Interviewer: The starting design is a nanobody, numbered sequentially along its chain, and the target is a bacterial nucleotidyltransferase domain-containing protein.

Target: MQLTLEQKNGLKKKLVSCLSYDKEIVRIVVFGSFVDSDDPNDMDIAVFQSSDENYLTLAMKYRRKTRPIADKIPLDIFPVRSGACDDPFLSRIMCGEIIYEKRNADMAEICR

Starting nanobody: EVQLVESGGGLVQAGGSLRLSCVASGITDGLIIMAWYRQPPGNERDWVATIMGKHLYYADSVKGRFTVSRDNAKNTLYLQMNSLEPEDTATYYCWDYWKRIWGQGTLVTVSS

Modelled complex:
Amino acid sequence: MQLTLEQKNGLKKKLVSCLSYDKEIVRIVVFGSFVDSDDPNDMDIAVFQSSDENYLTLAMKYRRKTRPIADKIPLDIFPVRSGACDDPFLSRIMCGEIIYEKRNADMAEICR
Amino acid sequence: EVQLVESGGGLVQAGGSLRLSCVASGITDGLIIMAWYRQPPGNERDWVATIMGKHLYYADSVKGRFTVSRDNAKNTLYLQMNSLEPEDTATYYCWDYWKRIWGQGTLVTVSS
Repeated sequence: MQLTLEQKNGLKKKLVSCLSYDKEIVRIVVFGSFVDSDDPNDMDIAVFQSSDENYLTLAMKYRRKTRPIADKIPLDIFPVRSGACDDPFLSRIMCGEIIYEKRNADMAEICR
Repeated sequence: EVQLVESGGGLVQAGGSLRLSCVASGITDGLIIMAWYRQPPGNERDWVATIMGKHLYYADSVKGRFTVSRDNAKNTLYLQMNSLEPEDTATYYCWDYWKRIWGQGTLVTVSS
């Protein structure tokens, strides 16, 4: 799927607007082919969050809220618990593009 | 209660292959973000591979030789290990990122 820089930025902004009012969300990272290619197959999103909800509940909620993006490009959303900042796997996800991040004061509570 | 049980370890000659399994039992949200770690004798536990949705990640030392996969119908995570080397000798553990639980481990011994 060929996407211009403007189209990519539009999708990123729309994604953030769909999720930015959820207080448990602390960081959103786009990764995979969407960041690395002009012709991505899908949009991969890691949603770092601090709620006590189970995985499927969060995944279904975020998928529902981001339906407008999913209609334009295949969208994979991965809720991630925010408490394991030093994990080697999470470091690889953080090499993606951060498109949303809470203020530093709020981040100190989440990243321990 | 959720338990992870690894199996498939054993003694194998260098150059050989083994397939490890990790079966999740109890009530689970599925095997969405799962990993393999290994602990060589007398050493710290090292990350080996992670599967997250369709994404596969590997430590540099095993890339090209090991393959992580998942069968959601059986709640089973796999690690196919090819071209084994004596340095691969370790107890192998599976890890559930969401539930933050370890399996009991399965010992792999690679002889020269």

How does it sit?

Designer: All structures and outcomes here are predictions from modelled interfaces, not measurements. The binder's CDR1 meets target Tyr55 and Leu56. CDR2 covers the target's hydrophobic Phe31, Phe78, Phe89 and Ile93 and reaches its acidic Asp42, Asp44 and Asp76. In CDR3, Trp98 lies between target Tyr55 and the Pro79 to Arg81 strand. Framework Tyr37 and Trp47 also make contact.

Interviewer: The first candidate combines p.His55Pro and p.Tyr58Arg. His55 hydrogen-bonds to target Asp44 and touches Phe78, while Tyr58 has a backbone hydrogen bond with target Arg92. What happens?

Designer: The pair is expected to hurt. Pro55 only grazes target Asp76, and Arg58 finds no stable partner. Losing both hydrogen bonds and the ring contact probably explains it. The starting design remains the current lead.

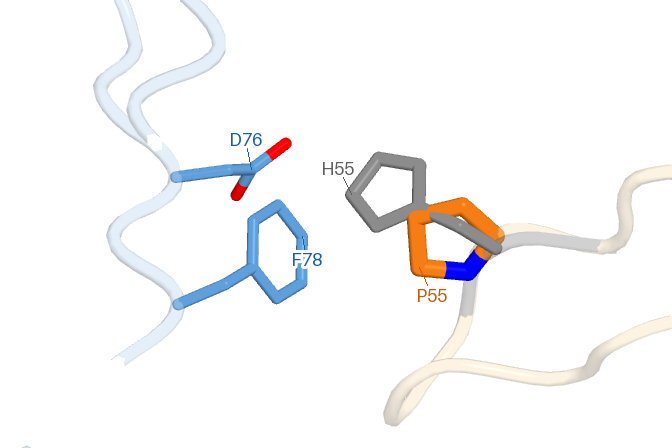
The p.His55Pro site near target Asp76 and Phe78, with the old binder overlaid on the new pose, the old side chain gray, the new one orange and target residues blue. Dashes in these pictures mark polar contacts in a single prediction; the discussion ignores those that don't recur across predictions.

Interviewer: What about p.Asp29Glu with p.Tyr97Phe? Asp29 touches target Leu56, and Tyr97 meets target Phe89 and hydrogen-bonds to Asp87.

Designer: These are predicted to be neutral, so neither is kept. Glu29 touches target Tyr55 instead. Phe97 loses the hydrogen bond but meets target Val80, Asp87 and Leu90, where hydrophobic contact may compensate.

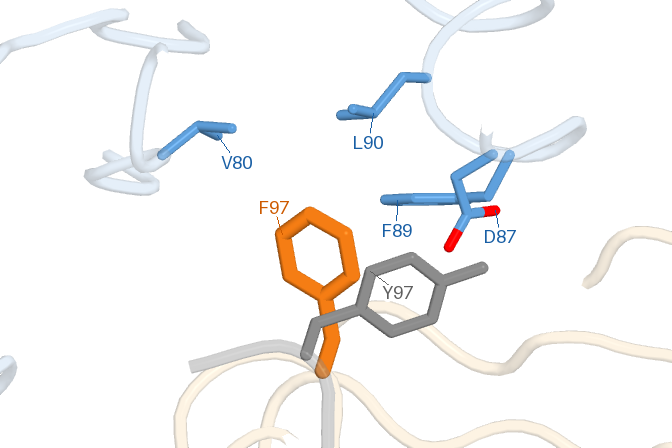
The p.Tyr97Phe site with target Val80, Asp87, Phe89 and Leu90.

Interviewer: Take p.Ile33Tyr, p.Gly53Leu and p.Tyr57His. Ile33 brushes target Tyr55, Pro79 and Phe89, Gly53 skims target Phe78, and Tyr57 rests against target Phe89.

Designer: This set is predicted to be damaging and is dropped. Tyr33 hydrogen-bonds to target Asp87 and His57 to target Arg92, while Leu53 hardly engages. However, binder Tyr37 loses its own bond to Asp87 and binder Tyr97 leaves target Phe89, so the new contacts may displace useful ones.

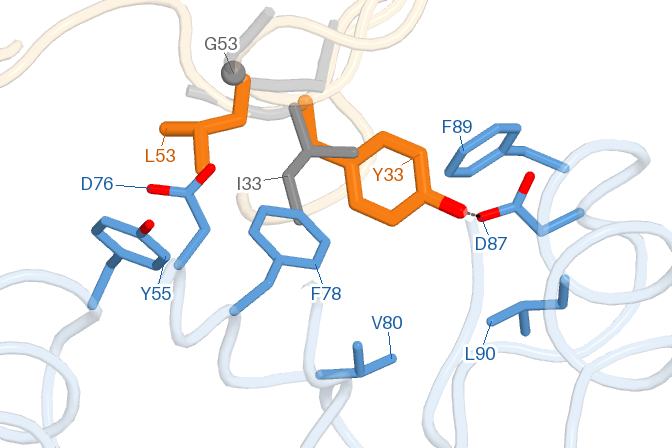
The p.Ile33Tyr and p.Gly53Leu sites with target Tyr55, Phe78, Asp87 and Phe89.

Interviewer: And p.Thr50Met with p.Lys54Asn? Thr50 touches target Phe89, and Lys54 forms salt bridges with target Asp42 and Asp76.

Designer: They are predicted to be tolerated, with no gain to carry forward. Met50 extends to target Ile93, while Asn54 gives up the salt bridges. The changes may offset each other, or those bridges may be worth little.

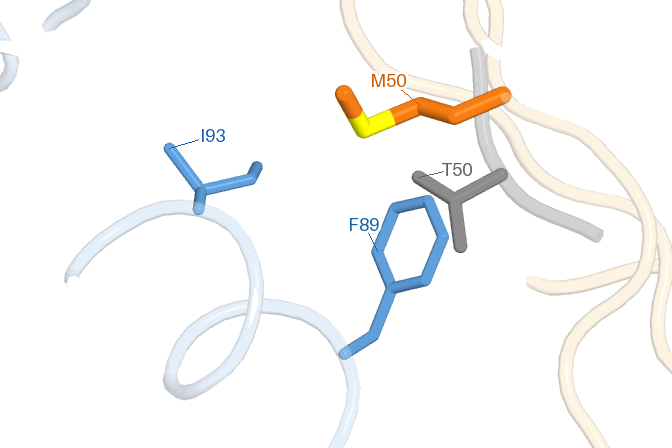
The p.Thr50Met site with target Phe89 and Ile93.

Interviewer: How do p.Ile32Met and p.Gly53Ser fare? Ile32 lies against target Tyr55, and Gly53 just reaches target Phe78.

Designer: The prediction is neutral, and the current lead stays. Met32 keeps the Tyr55 contact and Ser53 meets Phe78 more fully, apparently too small a change to matter.

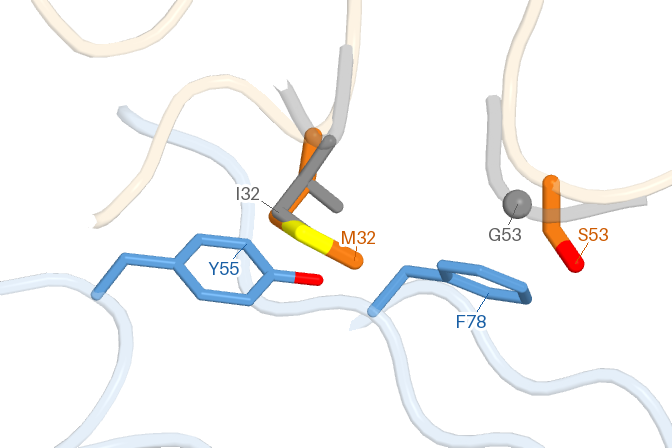
The p.Ile32Met and p.Gly53Ser sites with target Tyr55 and Phe78.

Interviewer: Consider p.Ile32Tyr with p.Arg100Glu. Ile32 contacts target Tyr55, and Arg100 grazes target Gly83.

Designer: This pair is expected to help and becomes the current lead. Tyr32 stays against target Tyr55, which binder Ile33 now also contacts firmly, and Glu100 sits loosely near target Arg81. A broader aromatic face or a better charge match could contribute, but the two cannot be separated.

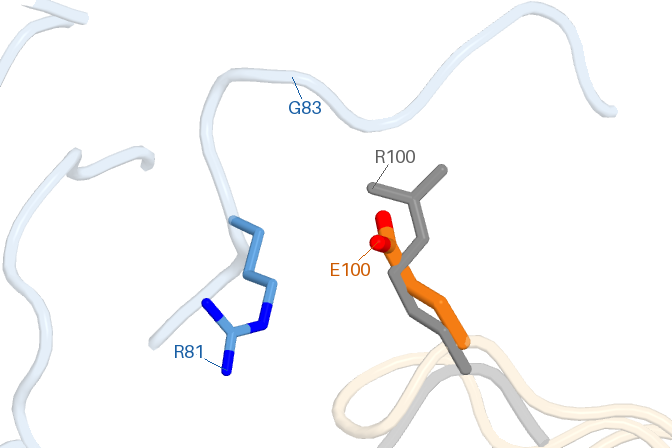
The p.Arg100Glu site with target Arg81 and Gly83.

Interviewer: What does p.Ile33Arg do alone? Ile33 now touches target Tyr55 and Phe89.

Designer: It is predicted to be strongly deleterious and is discarded. Arg33 forms a salt bridge with target Asp87 but abandons both rings, and binder Tyr58 loses its backbone bond to target Arg92. A long charged side chain probably fits poorly among these aromatics, even with a partner.

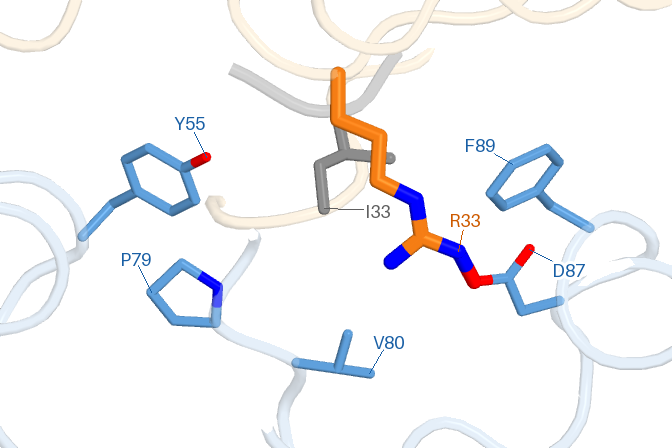
The p.Ile33Arg site with target Tyr55, Asp87 and Phe89.

Interviewer: Suppose p.Tyr32Ile accompanies p.Ile33Phe. Both existing residues touch target Tyr55, and Ile33 also meets target Phe89.

Designer: That is expected to hurt, leaving the current lead in place. Ile32 still contacts Tyr55, while Phe33 meets target Val80, Phe89 and Leu90. Binder Trp47 loses target Pro88, and binder Tyr58 loses its backbone bond. Extra bulk at 33 may disturb the fit, though removing Tyr32 could also matter.

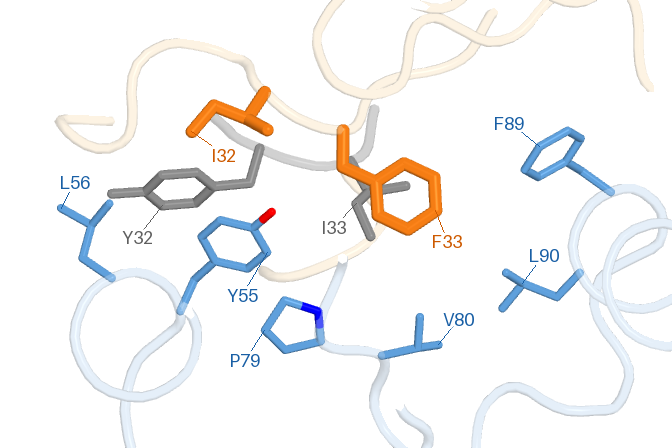
The p.Ile33Phe and p.Tyr32Ile sites with target Tyr55, Val80, Phe89 and Leu90.

Interviewer: Now p.Ile33Gly, p.Tyr57Asp and p.Tyr97Trp. All three existing residues contact target Phe89. Ile33 also touches target Tyr55, and Tyr97 meets target Leu90 and hydrogen-bonds to Asp87.

Designer: These are predicted to be severely damaging, and none is kept. Gly33 has no lasting contact, Asp57 pairs with target Arg92, and Trp97 touches only target Val80. All three leave Phe89, and a salt bridge seems a poor exchange for covering that ring.

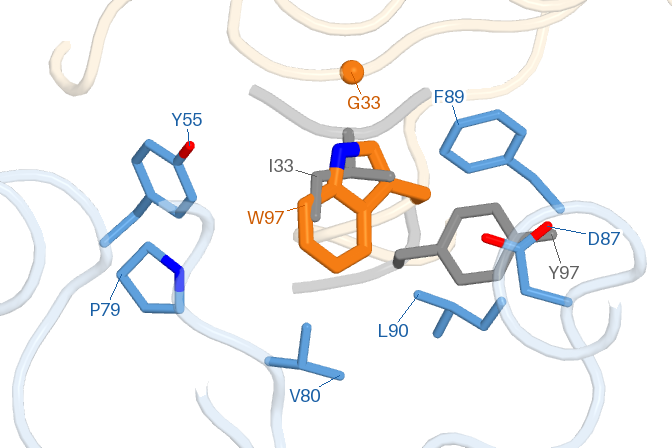
The p.Tyr97Trp and p.Ile33Gly sites with target Tyr55, Val80, Asp87 and Phe89.

Interviewer: What about p.Tyr57Trp by itself? Tyr57 rests against target Phe89.

Designer: It is predicted to be beneficial and joins the current lead. Trp57 keeps Phe89 and adds target Phe31, Arg92 and Ile93, so the larger ring probably fills this mostly hydrophobic surface better. Binder Tyr97 also gains hydrogen bonding to target Arg81, although some contacts lapse, including binder Ile33 with target Tyr55.

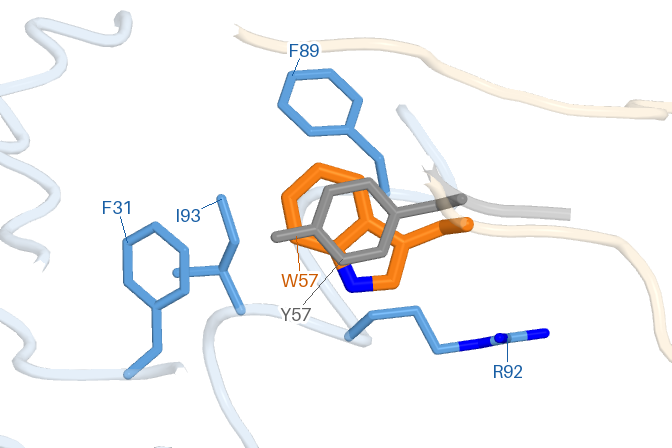
The p.Tyr57Trp site with target Phe31, Phe89, Arg92 and Ile93.

Interviewer: Take p.Tyr32Arg, p.Ile33Thr and p.Tyr58Leu. The existing residues meet target Tyr55, Phe89 and Arg92 respectively, the last through a backbone hydrogen bond.

Designer: Together they are expected to hurt badly, so the current lead holds. Arg32 stays against Tyr55, but Thr33 and Leu58 lose their partners, and binder Asp60 loses a salt bridge with target Arg92. Both CDR1 and CDR2 appear to loosen, with no single mutation clearly responsible.

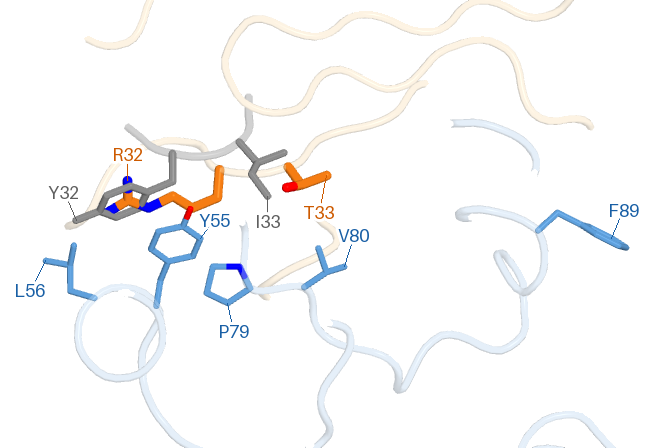
The p.Tyr32Arg and p.Ile33Thr sites with target Tyr55, Pro79 and Phe89.

Interviewer: And p.Ile33Leu with p.Tyr97Glu? Both existing residues touch target Phe89. Tyr97 also meets target Val80 and Asp87 and hydrogen-bonds to the backbone of target Arg81.

Designer: This candidate is predicted to be highly deleterious and is set aside. Both replacements keep Phe89, but Glu97 loses the strand contacts and puts a negative charge beside target Asp87. Repulsion is a plausible cause, though Leu33 may contribute.

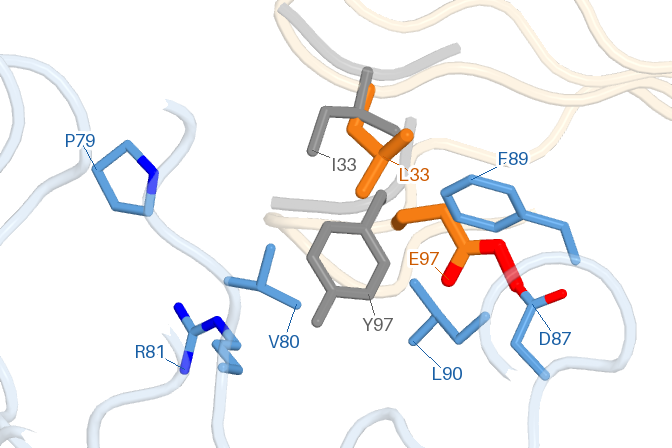
The p.Tyr97Glu and p.Ile33Leu sites with target Val80, Arg81, Asp87 and Phe89.

Interviewer: Consider p.His55Phe, p.Leu56Thr and p.Glu100Arg. His55 touches target Phe31 and Phe78 and hydrogen-bonds to Asp44. Binder Leu56 has no regular partner, and Glu100 now forms a salt bridge with target Arg81.

Designer: The trio is predicted to be advantageous and becomes the current lead. Phe55 gives up the hydrogen bond but lies against target Phe31, Gly32, Asp44 and Phe78. Thr56 stays out of contact, and the restored Arg100 pairs with target Asp87. Binder Asp29 also gains hydrogen bonds to target Asn54 and Tyr55. Better aromatic packing may matter, but the credit belongs to the set.

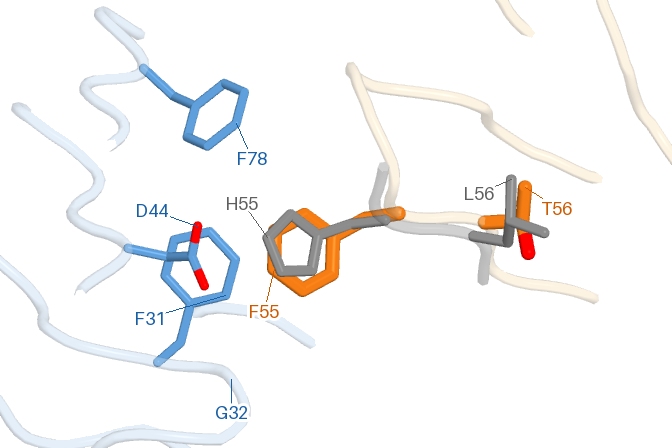
The p.His55Phe and p.Leu56Thr sites with target Phe31, Gly32, Asp44 and Phe78.

Interviewer: How about p.Ile33Val with p.Arg100Tyr? Ile33 touches target Phe89, and Arg100 has that bridge to target Asp87.

Designer: They are expected to hurt considerably and are not kept. The shorter Val33 loses Phe89, and Tyr100 trades the bridge for target Arg81 and a backbone bond to Gly83. Binder Asp29 loses its new bonds too, so the cost may be spread across the interface.

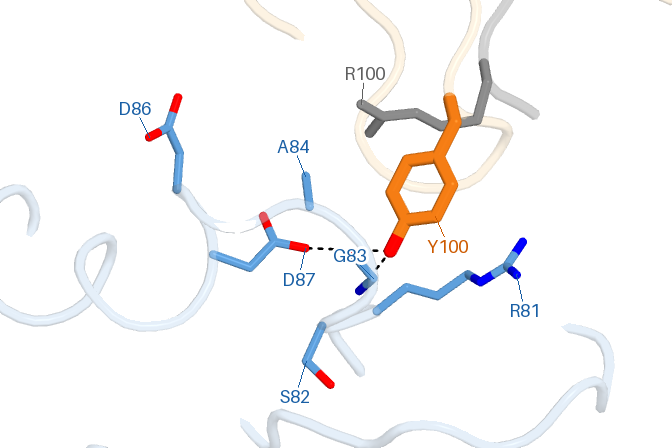
The p.Arg100Tyr site with target Arg81, Gly83 and Asp87.

Interviewer: Take p.Tyr32Asn, p.Thr50Ala and p.Tyr97His. Tyr32 touches target Tyr55 and now bonds to the backbone of Pro79. Thr50 meets target Phe89, and Tyr97 spans target Val80, Ala84, Asp87 and Phe89 while bonding to Arg81.

Designer: The combination is predicted to be very damaging, so the current lead stands. Asn32 loses Pro79, Ala50 keeps Phe89, and His97 bonds to Arg81 and Asp87 but leaves Ala84 and Phe89. Binder Asp29 again loses its bonds. Smaller side chains probably cover this surface less well.

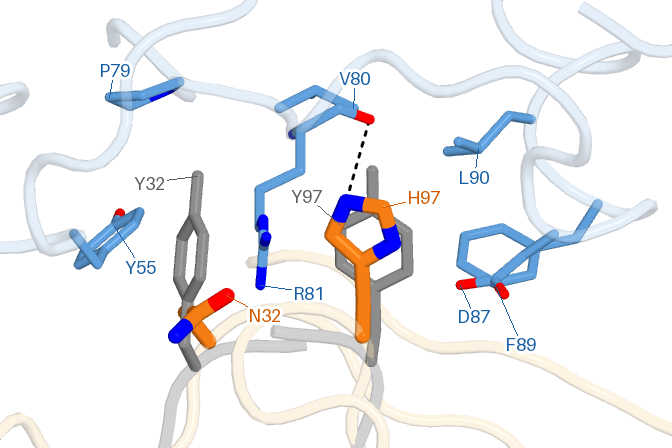
The p.Tyr97His and p.Tyr32Asn sites with target Tyr55, Pro79, Arg81, Asp87 and Phe89.

Interviewer: What of p.Ile33Met with p.Lys54Arg? Ile33 contacts target Phe89, and Lys54 now bridges target Asp42, Asp44 and Asp76.

Designer: This is predicted to be deleterious and is dropped. Arg54 retains those bridges, but Met33 moves to target Val80 and Leu90, the pose shifts, and binder Asp29 loses its bonds. Even similar chemistry may unsettle the fit when the shape differs.

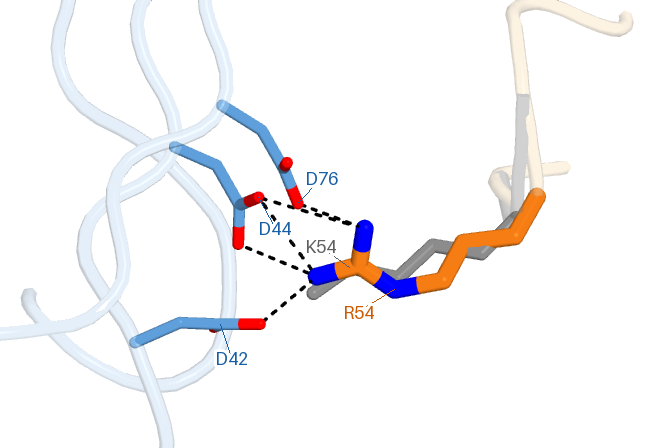
The p.Lys54Arg site with target Asp42, Asp44 and Asp76.

Interviewer: Which design is best overall?

Designer: The current lead, carrying p.Ile32Tyr, p.His55Phe, p.Leu56Thr and p.Tyr57Trp, with Arg100 restored. Its modelled interface is confident, and it is predicted to bind far better than the start.

Final nanobody: EVQLVESGGGLVQAGGSLRLSCVASGITDGLYIMAWYRQPPGNERDWVATIMGKFTWYADSVKGRFTVSRDNAKNTLYLQMNSLEPEDTATYYCWDYWKRIWGQGTLVTVSS

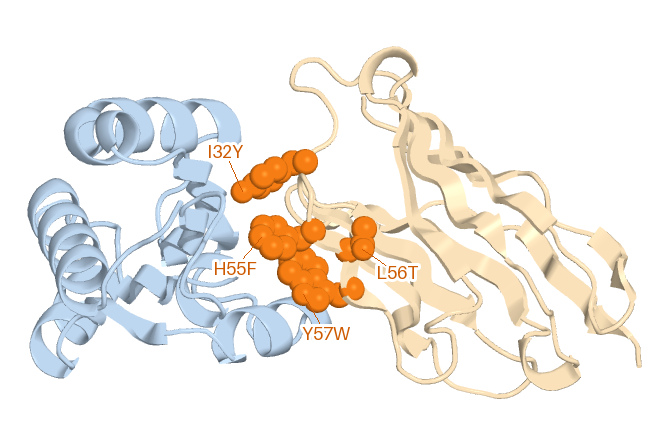
The final complex, with the target pale blue, the binder pale orange and side chains that differ from the start as orange spheres.

Interviewer: What does this target want from a binder?

Designer: The predictions favor aromatic coverage of its hydrophobic face. Binder Trp57, the only isolated gain, covers target Phe89 and Ile93, while binder Met52 and Phe55 meet target Phe31 and Phe78. Binder Tyr32 and Trp98 engage target Tyr55 and Pro79. Position 97 suits tyrosine, and probably phenylalanine, beside target Val80 and Asp87.

They also favor isoleucine at 33, against target Phe89. Every candidate replacing it does worse, though only arginine is tested alone. Binder Lys54 and Arg100 complement the target's aspartates, with less evidence that either is essential. The predictions argue against charge at 33, an acid at 97, proline at 55 alongside arginine at 58, and trading hydrophobic coverage for an extra polar bond.